The target is a DUF5648 domain-containing protein from Olsenella porci, possibly just one domain of it. The site combines a helix, neighbouring strands and loops, and the design facing it is a 74-residue minibinder.

Target sequence: MFRLYNPNSGEHFYTNNAAERDHLVSVGWKSEGTGWTAPKTSKTPVYRLYNPNAGDHHYTTSAYERDSLVKAGWRDEGIGWYSDDAKGAPVYREYNPNATSGAHNFTTNKAEDEHLASVGWNQEGIAWYGVKR

Starting binder: MSDEEVADRFVEEAQRIDRMFRRASSRRELRRAAREFRRFRRDMRREYRRRGGETNLAEGLIRYLEGLKRKVEQ

Computed backbone of the complex, before any changes:
């Protein structure tokens, strides 16, 4: 999984698609490397949604949340990746209540999770799992 | 009420507020929509805090409406 950062919006964007990563780099996003490895498939999809009002993204393993956000006006962008059903490596979610864009961050790095809390982000626990290693 | 019934009610409320922002044709109507959004945000935060529950959906609804509010206020 690749993490990209938009220095203009503050958004962290996540994809397993190298062509998408390379395109975003070509238009000014910063590649922040690989965050975790997603399994090829599992029983637990991670859905991606797009906010046309702000141009940012939301991620969830809940089909109910996906459908609810679509009813509210988010665009469904389908399955972005899968969670590891064997729960190999926790991916932590953090929320910035003061951000209008880039309000969520996802990391397997517990030190990053703790640093974001120290600068005012809310730690929201485990969002999904990557494979161990 | 189940967690899904609570979420459905807030989604319906979010849709109503969305329509208020999109249909607003005066500064007074925009101020009314903004008041409804502040009440919605407060009520939803209180409800999810009480239930110890799902914050991810609530955060998505807030981000959507905040983005819409800023877009129509420009």
């Amino acid at each position: 999984m690749f993490r990209l950062y938009n220095p203009n919006s503050g958004e962290h964007f996540y994809t397993n698609n190298a062509a998408e990563r390379d395109h975003l780099v070509s238009v000014g996003w910063k590649s922040e490397g690989t965050g975790w490895t997603a399994p090829k498939t599992s029983k637990t999809p991670v859905y991606r949604l797009y906010n046309p009002n702000a141009g940012d993204h939301h991620y969830t393993t809940s089909a109910y949340e996906r459908d609810s956000l679509v009813k509210a006006g988010w665009r469904d962008e389908g399955i972005g990746w899968y969670s590891d059903d064997a729960k190999g490596a926790p991916v932590y979610r953090e929320y910035n209540p003061n951000a209008t864009s880039g309000a969520h961050n996802f990391t397997t790095n517990k030190a990053e999770d703790e640093h974001l809390a120290s600068v005012g982000w809310n730690q929201e626990g485990i969002a999904w799992y990557g494979v161990k290693r | 009420m189940s967690d899904e019934e609570v979420a459905d009610r807030f989604v319906e409320e979010a849709q109503r507020i969305d329509r208020m922002f999109r249909r607003a044709s005066s500064r007074r109507e925009l101020r009314r929509a903004a008041r409804e959004f502040r009440r919605f945000r407060r009520d939803m935060r209180r409800e999810y805090r009480r239930r110890g529950g799902e914050t991810n959906l609530a955060e998505g609804l807030i981000r959507y409406l905040e983005g819409l509010k800023r877009k129509v206020e420009q």

The binder's first helix rests on target Y64, S68 and K71. Its third helix runs past target H58, E65, L69, W74 and H104 toward the loops bearing N53 and T100.

Every structure and binding verdict here is computed, not measured. Each mutant is built on and compared with the template, the best design so far. All swaps are in the binder.

## Mutant 1: G60A and K71R

Binder G60 hydrogen-bonds through its backbone to target W74, while binder K71 grazes target P52 and N53. Is G60A with K71R a predicted improvement or a regression?

Neither; it performs on par, and the template stays. The alanine adds packing against target H58, L69 and W74, and the arginine bonds to the target P52 backbone. Losses elsewhere, including binder E59's packing on target H104, may cancel these gains.

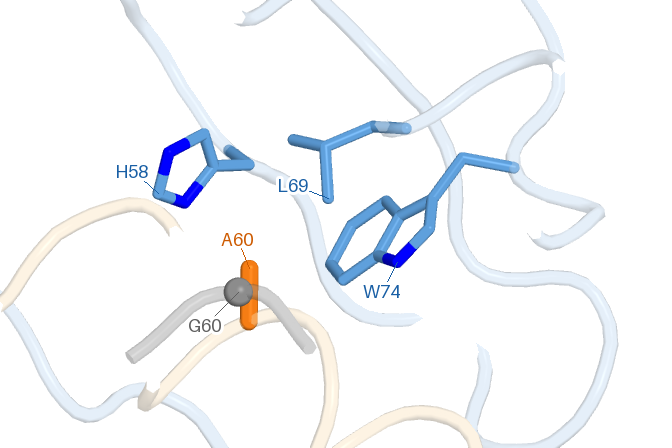
G60A beside target H58, L69 and W74, with the old side chain gray, the new one orange and target residues blue. Here and below, any dashes link polar atoms that lie close in one sampled model; the text goes by what most predictions agree on, which may be fewer bonds.

## Mutant 2: T55P and R63A

Binder T55 only brushes target R93 and E124. Binder R63 forms a salt bridge with target D56, bonds to target H57, H58 and H104, and lies against target W74 and A103. Do T55P and R63A make a better binder in the model?

Yes, and this becomes the template. Proline remains peripheral, while alanine makes only a backbone bond to target N51. Binder E54 now pairs with target R93, and binder Y64 reaches target N51. Perhaps burying arginine cost more than its bonds repaid, or proline steadies the start of the helix; the pair cannot tell us which.

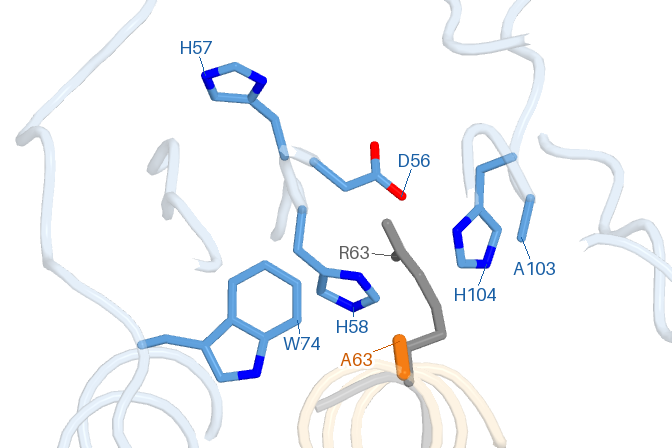
R63A beside target D56, H58, W74 and H104.

## Mutant 3: E54K and N56T

Binder E54 pairs with target R93. Binder N56 bonds to target H58, Y59 and E65 and leans on target R93. Going by the prediction, should E54K with N56T enter affinity maturation?

It is optional; predicted binding seems unaffected, so the template stands. Lysine finds no stable partner, while threonine retains target E65 and R93. Apparently the salt bridge is dispensable in this combination.

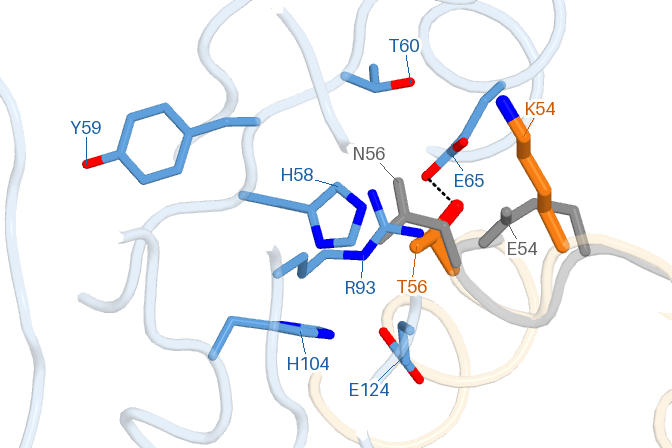
N56T and E54K near target H58, E65 and R93.

## Mutant 4: L57F and E59F

Binder L57 nestles against target E65, S68 and L69. Binder E59 rests on target Y95 and bonds to target H104, close to the like-charged target E124. Would you expect L57F and E59F to loosen the binder's hold?

Yes, the predicted hold loosens greatly, and both are dropped. The model cannot place this mutant reliably. The rings may be too bulky, and phenylalanine cannot replace glutamate's hydrogen bond, but either swap could be responsible.

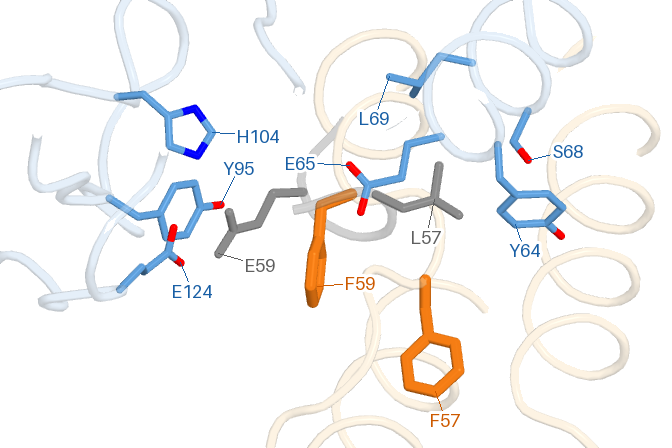
E59F and L57F laid onto the earlier design's pose, near target E65, L69, Y95 and H104.

## Mutant 5: L68H and K71Y

Binder L68 sits against target N53, and binder K71 skims target P52 and N53. What do L68H and K71Y do to predicted affinity?

They reduce it sharply and are discarded. Histidine hardly reaches target N53, and tyrosine has no lasting contact. Binder Y64 loses target N51 and binder R70 loses target T100, suggesting that this end of the helix seats less well.

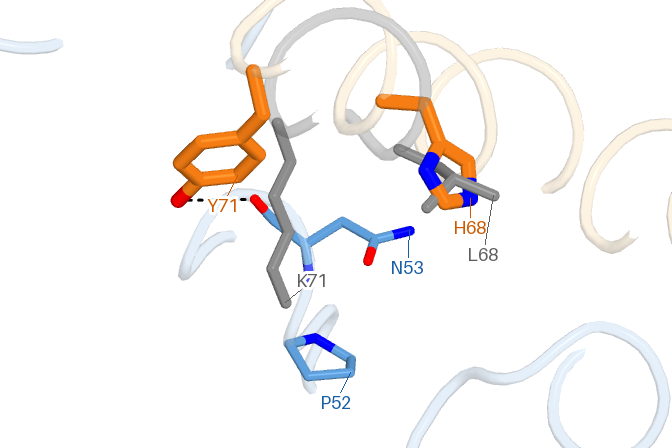
L68H and K71Y near target P52 and N53.

## Mutant 6: N56Y and Y64T

Binder N56 bonds to target H58, Y59 and E65. Binder Y64 spreads across target N51, P52, N53, A72, G73 and W74. How do N56Y and Y64T look for modelled binding?

Poor; it deteriorates badly, and the template is unchanged. No trustworthy pose emerges. Tyrosine may crowd a snug polar spot, threonine may leave the ring's space unfilled, or both.

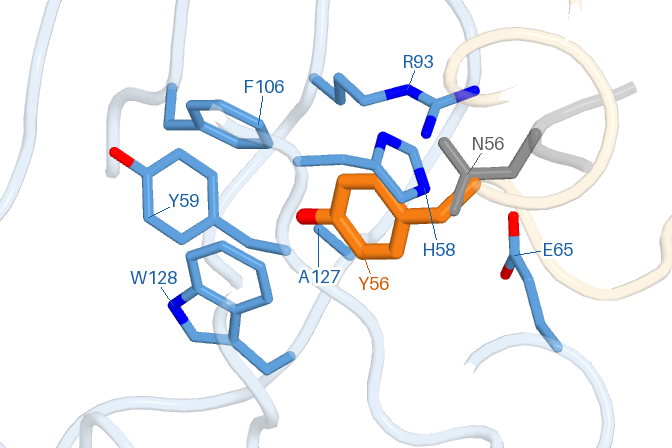
N56Y near target H58, Y59, E65 and R93.

## Mutant 7: E4R and Y64F

Binder E4 lies against target Y64 and bonds to it through the backbone. The binder's own Y64 covers the target's N51–N53 and A72–W74 stretches. Is E4R with Y64F a predicted improvement or a regression?

An improvement, and the new template. Both residues keep their predecessors' contacts, so contacts alone do not explain it. Shedding a hydroxyl may make the ring easier to bury, though the charge reversal could matter too.

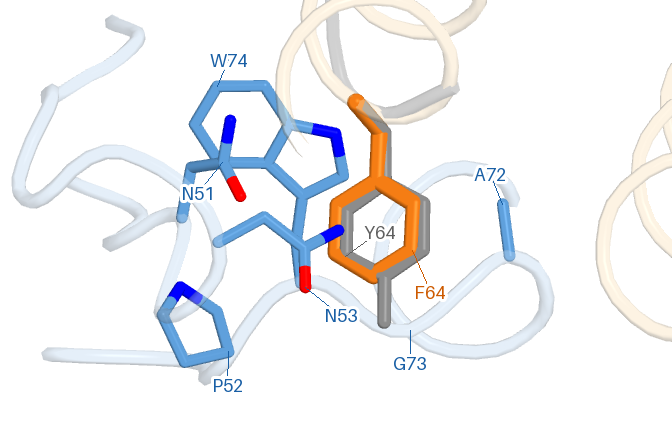
Y64F among target N51, P52, N53, A72, G73 and W74.

## Mutant 8: E59Q and E66F

Binder E59 touches target Y95 and bonds to target H104, near target E124. Binder E66 rests on target T100. Do E59Q and E66F make a better predicted binder?

No, a worse one, so neither is kept. Glutamine preserves the contacts and adds a bond to target E124, while phenylalanine still meets target T100. The contacts offer no explanation; glutamate's charge may be useful at either position.

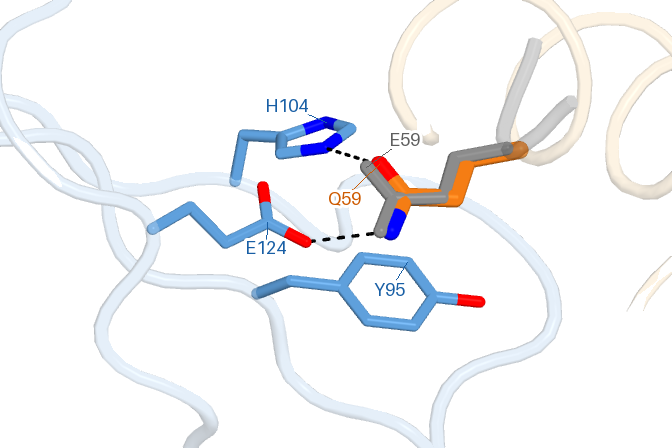
E59Q beside target Y95, H104 and E124.

## Mutant 9: L57M and L68K

Binder L57 contacts target E65, S68 and L69, while binder L68 now only grazes target N53. Does the model recommend L57M with L68K for affinity maturation?

No; the pair seems to undermine predicted binding severely and is left out. Methionine extends to target Y64 and lysine stays marginal, but binder E54 loses target R93 and binder F64 loses target N51. Leucine's shape may fit best at 57, or binder L68 may support the fold.

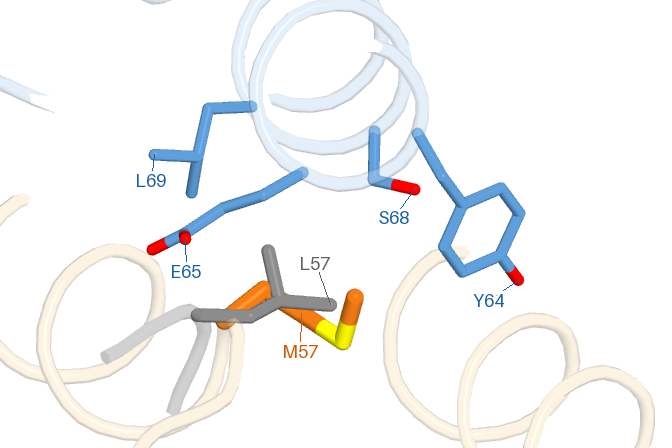
L57M against target Y64, E65, S68 and L69.

## Mutant 10: E54D and E59L

Binder E54 pairs with target R93, and binder E59 engages target Y95 and H104. Would you expect E54D and E59L to loosen the hold?

Yes, markedly in the model, so the template stays. Aspartate keeps the salt bridge but approaches the like-charged target E65. Leucine retains only target Y95, and binder E66 loses target T100. Losing the bond to target H104 is a plausible cost.

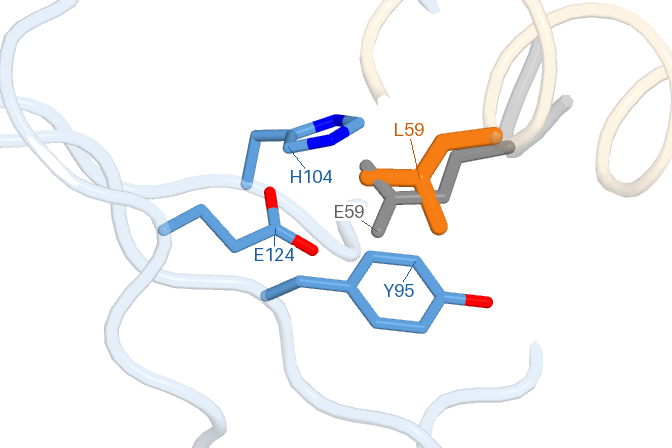
E59L beside target Y95, H104 and E124.

## Mutant 11: R4V and E54L

Binder R4 lies on target Y64, and binder E54 bridges to target R93. What do R4V and E54L do to computed affinity?

They lower it steeply and are set aside. Valine keeps arginine's contacts, while leucine trades the bridge for packing on target Y64. Mutant 3 lost that bridge harmlessly, so the trouble may instead be a greasy residue in the loop, or the loss of arginine.

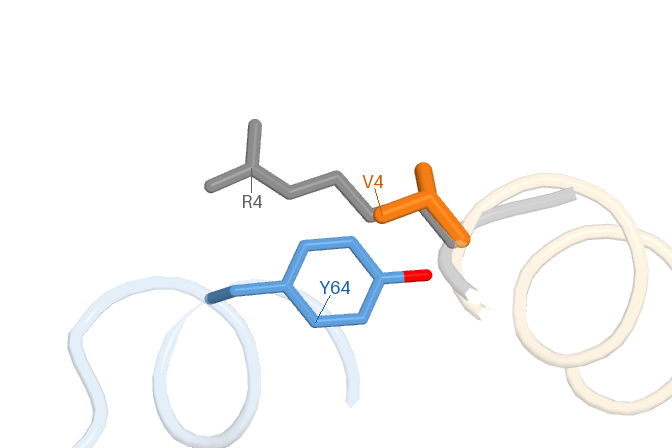
R4V against target Y64.

## Mutant 12: R4V and F64Y

Binder R4 contacts target Y64, while binder F64 spans target N51–N53 and A72–W74. How do R4V and F64Y look for predicted binding?

Unfavorable; it declines, and the template holds. Valine again keeps the contacts, but tyrosine misses target N51, and binder V11 loses target S68. This supports mutant 7's pairing without separating its swaps.

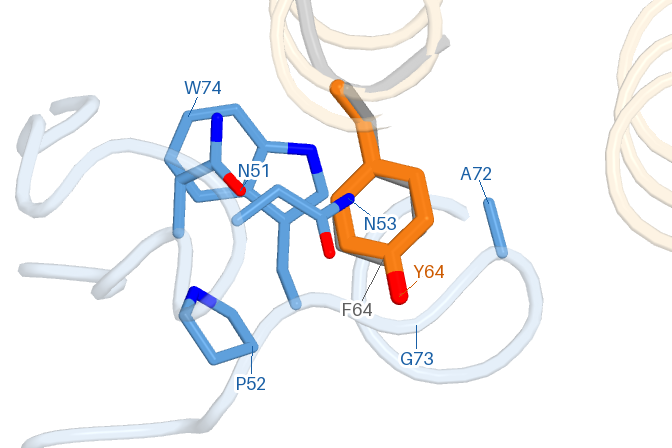
F64Y among target N51, P52, N53 and W74.

## Mutant 13: A63Q and F64L

Binder A63 makes a backbone bond to target N51, and binder F64 covers target N51–N53 and A72–W74. Is A63Q with F64L a predicted improvement or a regression?

A regression, and it is not kept. Glutamine adds contacts with target A99 and A103, but leucine no longer packs against target N51–N53. A broad ring probably fills this patch better, although the longer residue at 63 may also cost something.

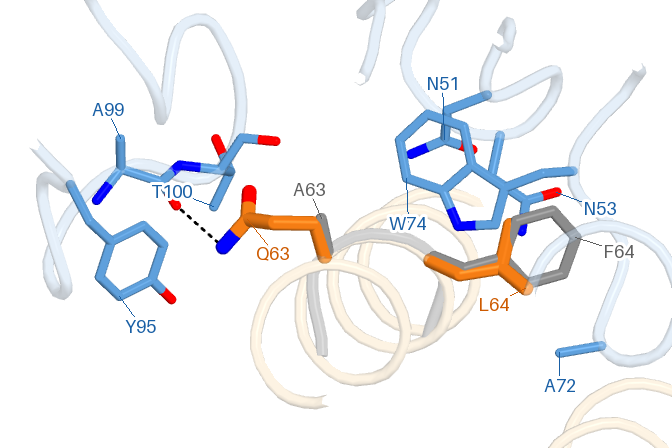
F64L and A63Q near target N51, N53, W74 and A99.

## Mutant 14: E59K and R70E

Binder E59 bonds to target H104 beside target E124, while binder R70 just reaches target T100. Do E59K and R70E make a better binder in the model?

No, a worse one, and both are dropped. Lysine forms a salt bridge with target E124 but abandons target H104; the new glutamate remains peripheral. Binder E54 also loses target R93. Pairing with target E124 apparently cannot offset the other changes.

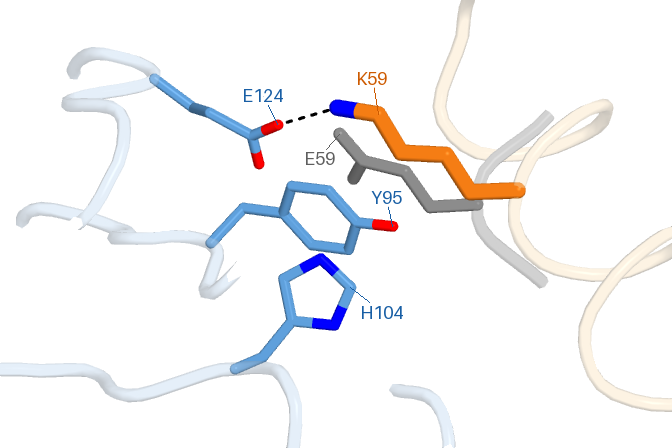
E59K beside target Y95, H104 and E124.

## Mutant 15: E54D and N56S

Binder E54 pairs with target R93, and binder N56 contacts target H58, Y59, E65 and R93. On the prediction, should E54D with N56S enter affinity maturation?

Yes; it seems to boost modelled binding and becomes the template. Aspartate keeps the bridge, and serine bonds to target H58 and E65 while giving up the rest. Shorter side chains may fit this polar corner more comfortably. The result also points toward E59L as mutant 10's likelier problem.

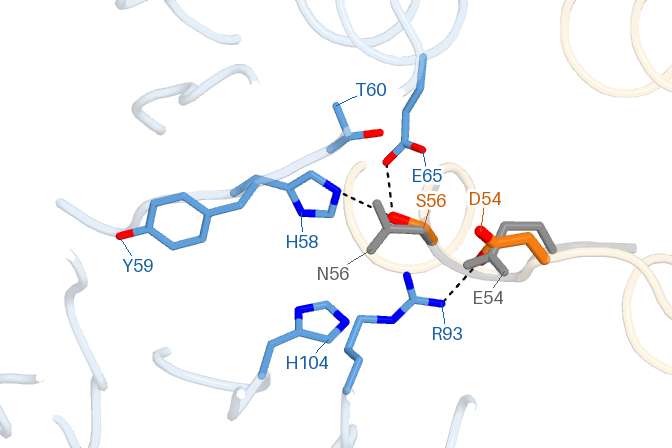
N56S and E54D near target H58, E65 and R93.

## Mutant 16: S56D and E66L

Binder S56 bonds to target H58 and E65, and binder E66 rests on target T100. Would you expect S56D and E66L to loosen the hold?

Yes, the computed hold weakens drastically, and neither is adopted. The mutant has no dependable pose. Aspartate may be repelled by target E65, though leucine's share is unknown.

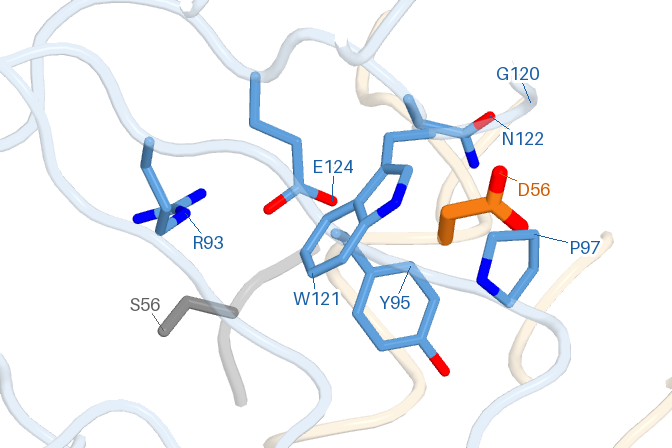
S56D laid onto the earlier design's pose, with target R93, Y95 and E124.

## What this target wants

The best design is mutant 15, carrying E4R, E54D, T55P, N56S, R63A and Y64F. Its modelled interface is confident, and its predicted binding is far better than the starting binder's.

Final binder: MSDREVADRFVEEAQRIDRMFRRASSRRELRRAAREFRRFRRDMRREYRRRGGDPSLAEGLIAFLEGLKRKVEQ

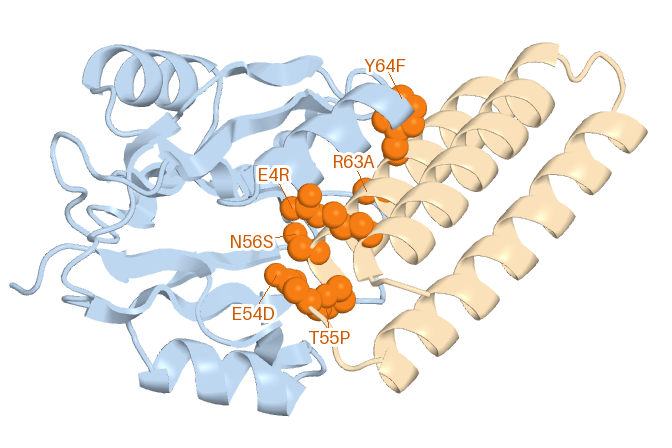
The final complex, with the target pale blue, the binder pale orange and side chains that differ from the start as orange spheres.

Since all swaps came in pairs, preferences at single positions remain inferences. The predictions favor an interface carried by the binder's third helix: phenylalanine at 64 across target N51–N53 and A72–W74, leucine at 57 against the target helix, and glutamate at 59 bonded to target H104, despite nearby target E124.

They favor small binder residues around these: neutral, polar serine at 56 for target H58 and E65, glycine or alanine at 60, and alanine at 63. Binder D54 complements target R93, followed by proline at 55. On the first helix, binder R4, A7 and D8 meet target Y64, while binder V11 and Q15 meet target K71.

The predictions argue against bulk or negative charge at binder 56, losing the ring at 64, greasy residues at 54 or 66, and replacing binder L57, E59 or L68. Extra contacts alone are no guarantee of better predicted binding.